User: How can a nanobody grip a site that combines a greasy helix, an exposed strand edge and acidic side chains? The target is U6 snRNA-associated Sm-like protein Lsm3 from Anaeramoeba flamelloides.

Target: MTFNQPLDLVGLCLGEEVLVKLRGNREVQGILTSYDEHTNLLITKAKETAISVTVDPNTNEEIEERTTRSIPSLFVRGDLVIIIAPPKVKQM

Starting nanobody: QVQLQESGGGLVQAGGSLRLSCAASGTYSSRSPMGWYRQAPGKEREFVATISSGGRTLYADSVKGRFTISRDNAKNTVYLQMNSLKPEDTAVYYCAVIPGIDIARNRLSQYWGQGTQVTVSS

The predicted pose of the binder on its target:
Amino acid sequence: MTFNQPLDLVGLCLGEEVLVKLRGNREVQGILTSYDEHTNLLITKAKETAISVTVDPNTNEEIEERTTRSIPSLFVRGDLVIIIAPPKVKQM
Amino acid sequence: QVQLQESGGGLVQAGGSLRLSCAASGTYSSRSPMGWYRQAPGKEREFVATISSGGRTLYADSVKGRFTISRDNAKNTVYLQMNSLKPEDTAVYYCAVIPGIDIARNRLSQYWGQGTQVTVSS
Repeated sequence: MTFNQPLDLVGLCLGEEVLVKLRGNREVQGILTSYDEHTNLLITKAKETAISVTVDPNTNEEIEERTTRSIPSLFVRGDLVIIIAPPKVKQM
Repeated sequence: QVQLQESGGGLVQAGGSLRLSCAASGTYSSRSPMGWYRQAPGKEREFVATISSGGRTLYADSVKGRFTISRDNAKNTVYLQMNSLKPEDTAVYYCAVIPGIDIARNRLSQYWGQGTQVTVSS
């Protein structure tokens, strides 16, 4: 018997700002406007951050680059979703 | 490093009321859902209620209509108003903070308090 499934808790986040970790070194922060049973998400006022890593051929150092885009309305496929969490805020 | 301090448990007669409180502190998002679970002797811990930072609620069927969860976001405190208490509500009640929903593993991340005993006598 299951009283508190993860999908039920996604519904608690409707209308709230969320941070969504995605496959492919990407994350999206924005308002969870809707979702479905497959965890497909509609995120509004979205900020997508993508992390790419390159190697400097002269030093062999890894260089991380973070690219952030603002997207008014972003559809996220459920099979890409790893974690849904509240955004990082200062909390003590 | 999440600290949860529960209070309000005790002994009460059937039909009575209690109000549980739980203050959360430490390193976690104050926007995390908070909730209550309970464990009666000889039983598994079971869900009671959760509330989002925006006020959305979810209740177990066994307590719906009798228990009310609420929160004060400024104090990072969640409350459980328990009315019309029955002996079957006797359990240790645990406060929880849920900082994340692991969709890929179909799991919740949760931090738990130490629990507060609620005993309902007939």

Expert: It has to cover hydrophobic surface while satisfying polar groups. At the start, the binder's CDR3 pairs its backbone with target Ile82 and Ile84 and covers target Pro6, Leu9 and Val10 on the helix. CDR2 meets target Leu12 and Glu16, while CDR1 reaches target Glu17, Pro86 and Pro87. Every structure and outcome here is computed rather than measured. Numbering is sequential along each chain.

User: What does D102N do in CDR3?

Expert: It ranks about the same. Aspartate and asparagine both only graze target Ile82 and Ile83, so the charge seems unimportant. The start remains the parent sequence.

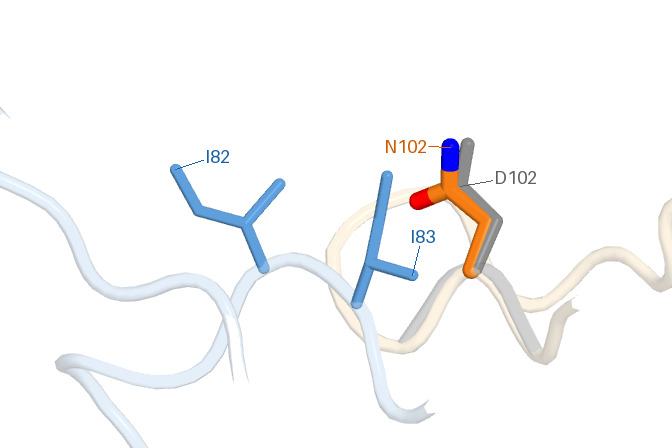
D102N is shown by target Ile82 and Ile83, with the old side chain gray, the new one orange and target residues blue. Dashes in these pictures mark polar contacts in a single prediction; some don't hold up in repeat predictions, and the text doesn't count them.

User: And G100A, in the same loop?

Expert: This swap is computed to be favorable and joins the parent sequence. Alanine adds a light touch on target Ile83 to those on Ile84 and Ala85, though binder Arg31 loses its salt bridge to target Glu17 and binder Ile98 eases off target Leu9. The contacts hardly explain the gain; alanine may stiffen the loop.

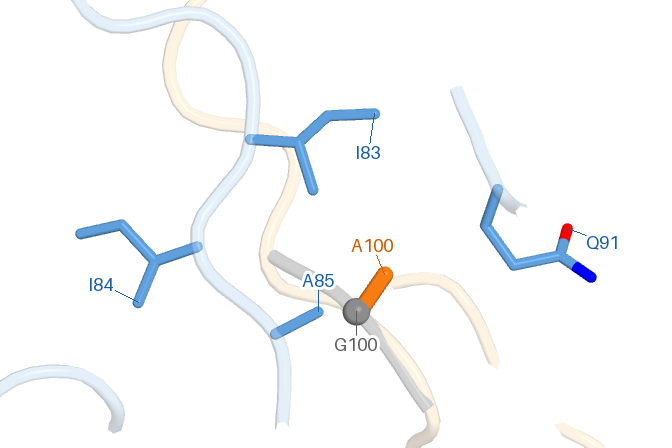
G100A appears beside target Ile83, Ile84 and Ala85.

User: What about I101R next door?

Expert: It ranks far lower. The backbone hydrogen bond to target Ile84 survives, but where isoleucine covers target Pro6, Leu9 and Val10, arginine keeps only Pro6. This hydrophobic patch probably accommodates charge poorly.

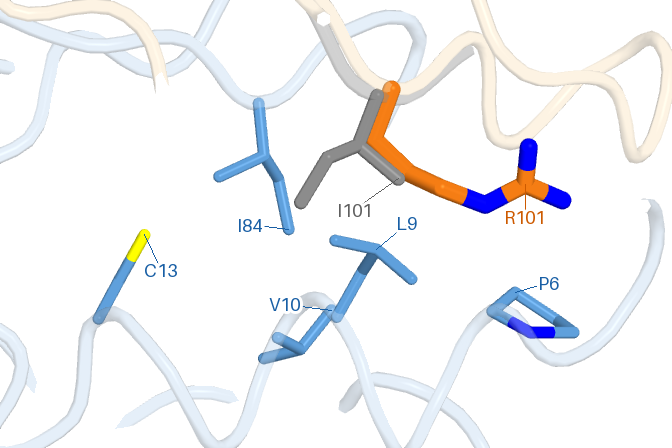
I101R is shown with target Pro6, Leu9, Val10 and Ile84.

User: How does R56L in CDR2 fare with A104Y in CDR3?

Expert: The pair is computed to be strongly unfavorable. Position 56 still rests on target Leu12, and 104 keeps its packing and backbone bond with target Ile82. The contacts explain neither the drop nor which swap causes it.

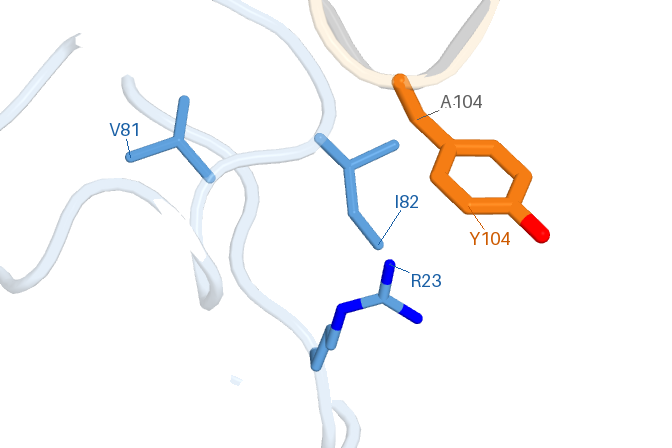
A104Y appears near target Arg23, Val81 and Ile82.

User: What about P99V and I101L in CDR3?

Expert: Together they rank higher, and both carry forward. Leucine keeps the helix contacts and backbone bond while adding packing against target Ile84. Valine, like proline, just brushes target Ala85 and Pro86, and binder Arg31 regains its salt bridge. A better hydrophobic fit, a freer backbone or both could be responsible.

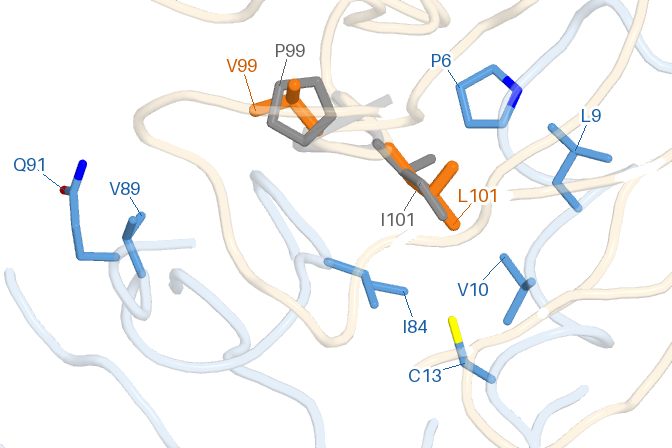
I101L and P99V are shown with target Pro6, Leu9, Val10 and Ile84.

User: And S109N, later in CDR3?

Expert: The ranking holds level, and the swap is left out. Neither residue makes lasting contact with the target.

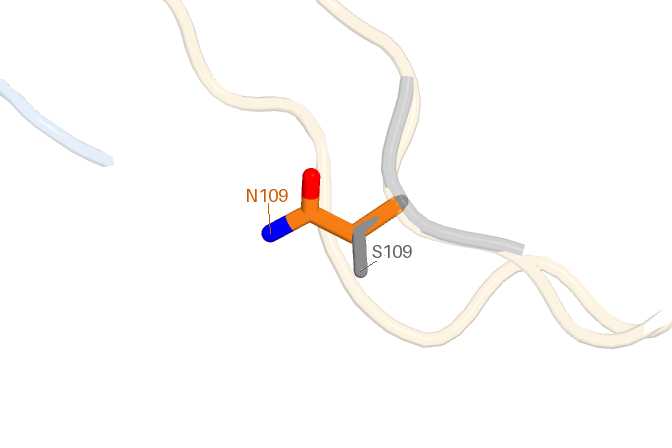
S109N is shown with no target residue close enough to draw.

User: What does T50S do in CDR2?

Expert: This step is computed to be neutral, so threonine stays. Serine also lies against target Leu12, suggesting the methyl group is dispensable.

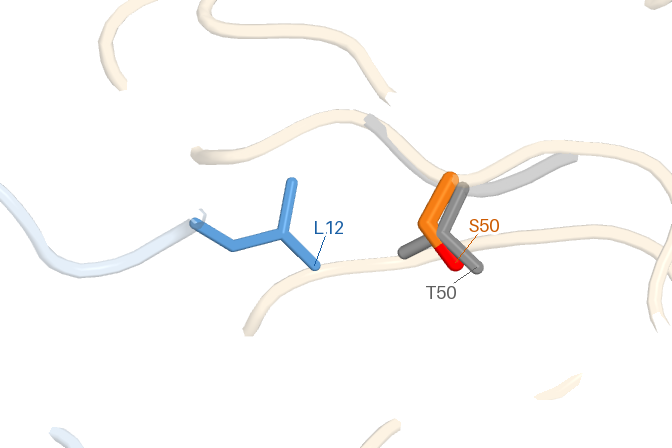
T50S appears beside target Leu12.

User: What about S29D in CDR1 with V99P?

Expert: They rank far lower. Aspartate rests on target Pro86 but lacks the hydroxyl that bonds Ser29 to the backbone of target Pro87. Position 99 keeps its faint contacts, while binder Thr50 slips off target Leu12. Either the lost bond or proline's rigidity could contribute.

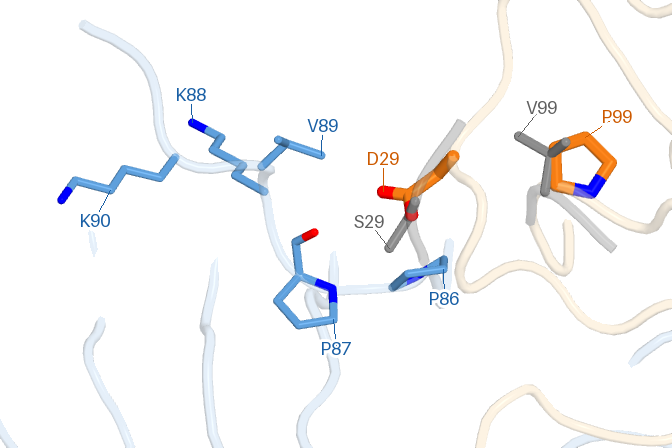
S29D and V99P are shown with target Pro86, Pro87 and Lys88.

User: And G54R in CDR2 with I98M in CDR3?

Expert: They tie with the parent sequence, which stays. Arginine trades glycine's backbone bond to target Glu16 for packing there and a bond to the backbone of target Gly15. Methionine settles against target Pro86, but binder Leu108 loses target Gln5 and Pro6, so gains and losses may cancel.

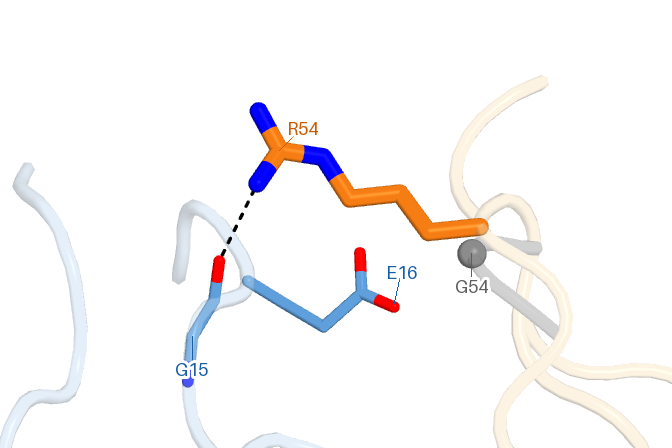
G54R appears beside target Gly15 and Glu16.

User: How do V99A and R107S do in CDR3?

Expert: The computed effect is negligible, and neither is kept. Before and after, position 99 only skims target Ala85 and Pro86, and 107 target Pro6. Valine itself seems unnecessary at 99.

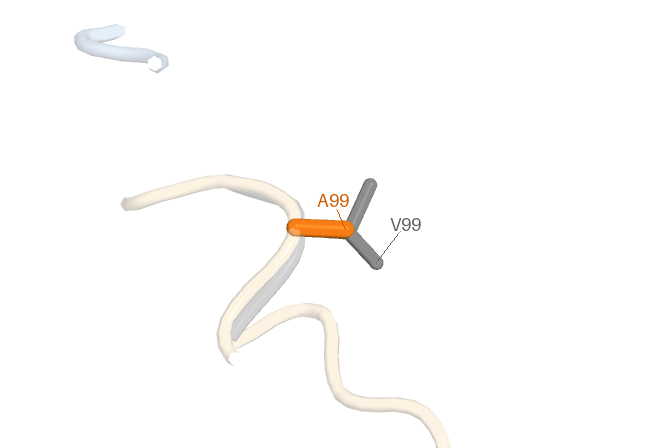
V99A is shown with no target residue in drawing range.

User: What about S52N in CDR2 with L101F?

Expert: The rank is much the same, so the parent sequence stands. Phenylalanine keeps leucine's contacts and also reaches target Cys13. Position 52 switches its hydrogen bond from target Glu16 to the backbone of target Leu12, and binder Ser53 and Gly54 also release Glu16. Extra packing may offset those losses.

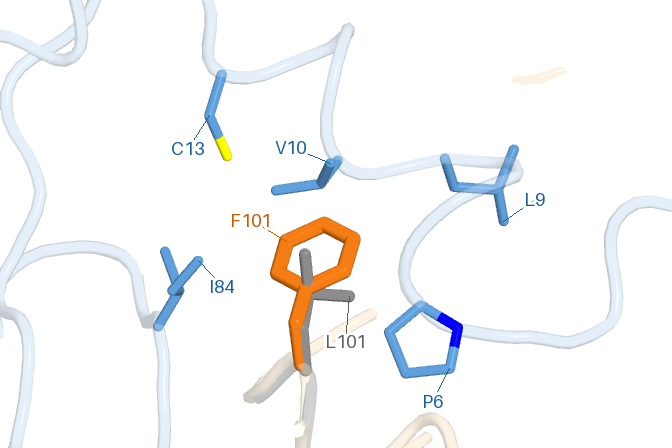
L101F appears among target Pro6, Leu9, Val10, Cys13 and Ile84.

User: And S52D with L101E?

Expert: This step is computed to be highly unfavorable, with no reliable pose from which to read contacts. Plausibly, aspartate repels target Glu16, serine's former partner, while glutamate puts charge into leucine's hydrophobic patch.

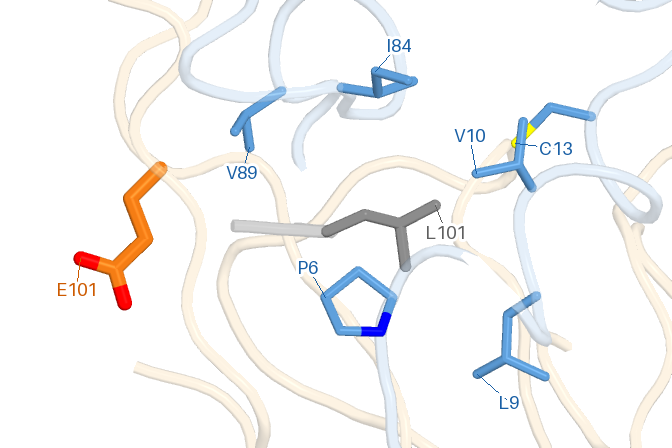
L101E is laid onto the earlier design's pose, near target Pro6, Leu9, Val10 and Ile84.

User: What do T57L and Y59G do in CDR2?

Expert: They leave the rank about where it is and are not adopted. Position 57 still grazes target Leu12, and glycine gives up only a faint touch on target Phe3. Both positions look peripheral, although binder Leu58 gains target Leu9.

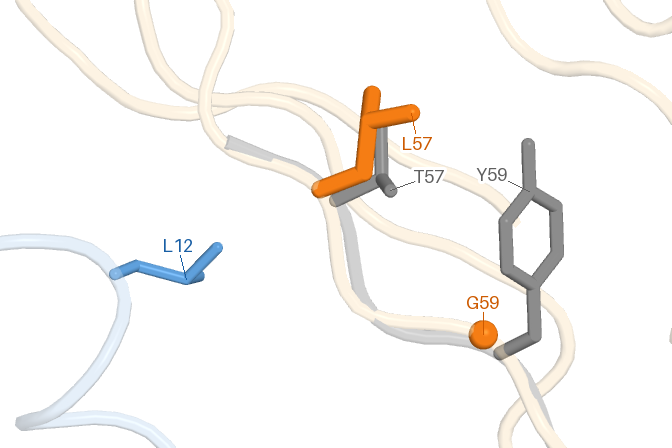
T57L and Y59G are shown with target Leu12.

User: And G26S with Y28K in CDR1?

Expert: These are computed to be neutral, leaving the parent sequence unchanged. Tyrosine's packing on target Met92 goes, as do glycine's slight contacts with that tail and the bond from binder Ser29 to target Pro87. These contacts appear expendable.

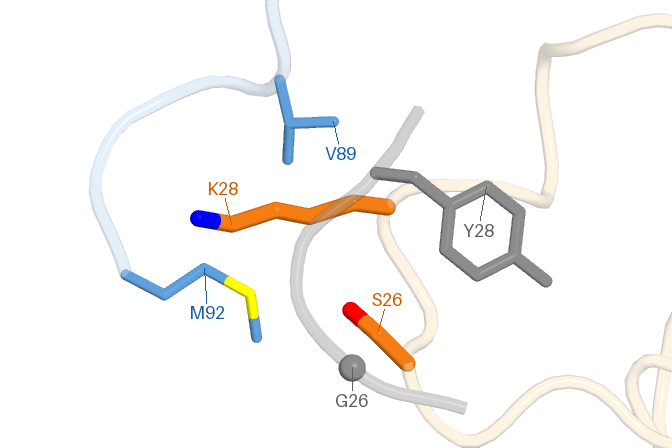
Y28K and G26S appear near target Val89 and Met92.

User: What about G26V with R56I?

Expert: The pair ranks lower. Position 26 stays marginal, but isoleucine holds only target Leu12 where arginine also covers Leu14, and binder Ser52 loses its bond to target Glu16. Both steps replacing Arg56 lose ground, which suggests its reach matters, though neither isolates it.

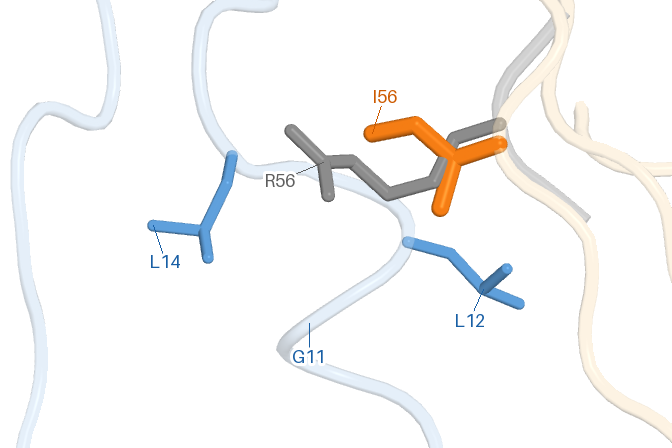
R56I is shown with target Gly11, Leu12 and Leu14.

User: How does S32E in CDR1 fare with V99P?

Expert: The combination is computed to be unfavorable. Glutamate sits more firmly on target Pro86 than serine, and position 99 keeps its light contacts. However, binder Ser29 and Ser53 lose hydrogen bonds, and Thr50 leaves target Leu12. That last loss accompanies both returns to Pro99, hinting that proline shifts the pose.

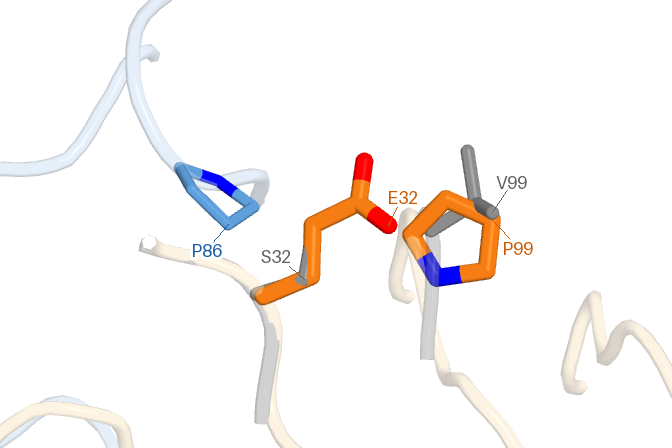
V99P and S32E appear beside target Pro86.

User: And S29T in CDR1 with L58R in CDR2?

Expert: They rank below the parent sequence. Threonine drops serine's bond to target Pro87. Arginine keeps leucine's contacts with target Phe3 and Leu12 and bonds to the backbone of target Asp8, but burying its charge may cost more than that bond returns.

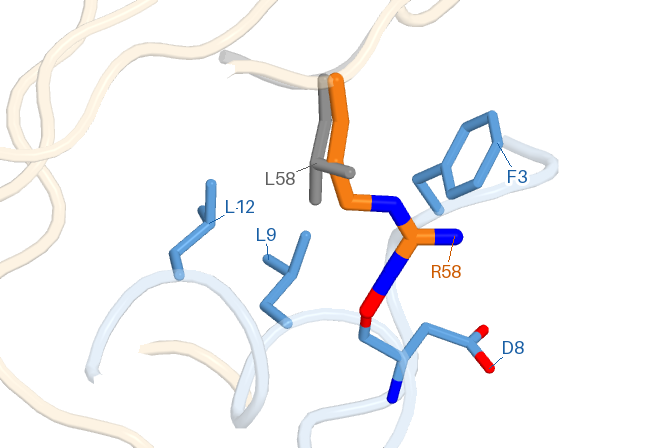
L58R is shown with target Phe3, Asp8, Leu9 and Leu12.

User: What about L58Y with N106K in CDR3?

Expert: This step ranks lower. Tyrosine adds target Leu9 and Gly11 to leucine's contacts, while lysine loosens asparagine's hold on target Gln5. Either swap could be responsible, and wider contact evidently does not ensure a higher rank.

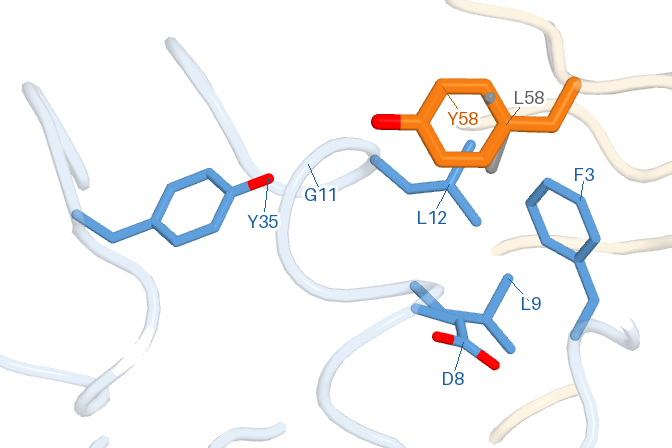
L58Y appears among target Phe3, Leu9, Gly11 and Leu12.

User: And P33L in CDR1 with S109N?

Expert: They are computed to be favorable, and both are kept. Proline only brushes target Leu12 and Pro86, whereas leucine nestles against target Leu9 and Leu12. Some contacts lapse, including binder Leu58 with target Phe3. Asn109 makes no lasting contact and is neutral alone, so the gain probably comes from Leu33 covering the hydrophobic helix.

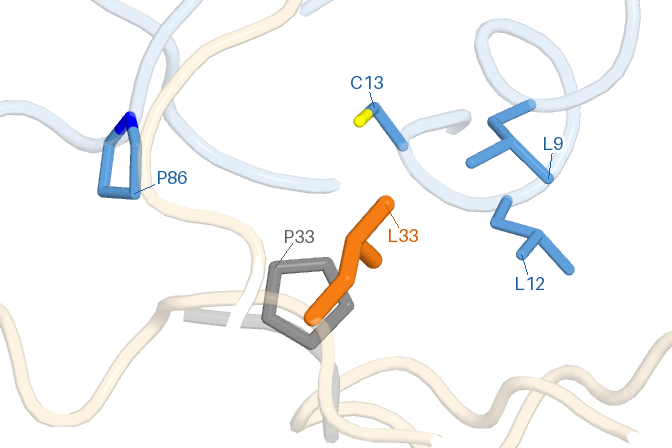
P33L is shown with target Leu9, Leu12, Cys13 and Pro86.

User: Which design ranks highest overall?

Expert: The one carrying P33L, P99V, G100A, I101L and S109N, which ranks far higher than the start and has a confidently predicted interface: QVQLQESGGGLVQAGGSLRLSCAASGTYSSRSLMGWYRQAPGKEREFVATISSGGRTLYADSVKGRFTISRDNAKNTVYLQMNSLKPEDTAVYYCAVIVALDIARNRLNQYWGQGTQVTVSS

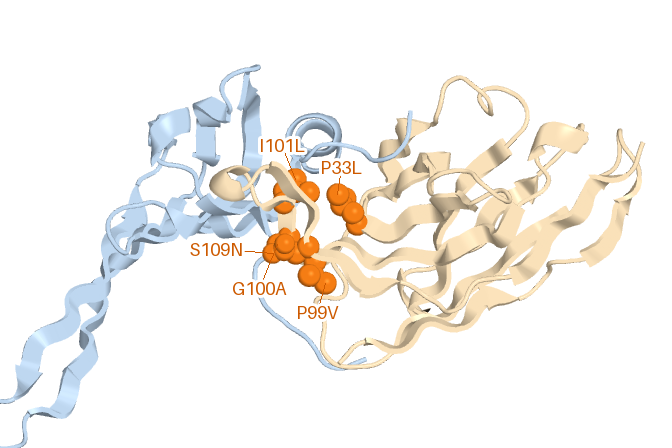
The whole final complex shows the target in pale blue, the binder in pale orange and side chains that differ from the start as orange spheres.

User: What does this target want from a binder?

Expert: The predictions favor backbone pairing surrounded by hydrophobic packing. Binder Leu101, Ile103 and Ala104 hydrogen-bond to the target strand at Ile82 and Ile84, while binder Leu33, Leu58, Leu101 and Leu108 cover the target helix around Leu9 and Leu12. Position 101 suits a sizeable nonpolar side chain, 100 alanine, and 99 valine or alanine. At the polar rim, binder Gly54 bonds to target Glu16 and binder Arg56 to the backbone of target Leu14.

The predictions argue most clearly against charge at 101. With less certainty, since these swaps come in pairs, they also disfavor restoring Pro99, replacing Arg56 with a branched aliphatic residue, and putting aspartate at 52 or arginine or tyrosine at 58.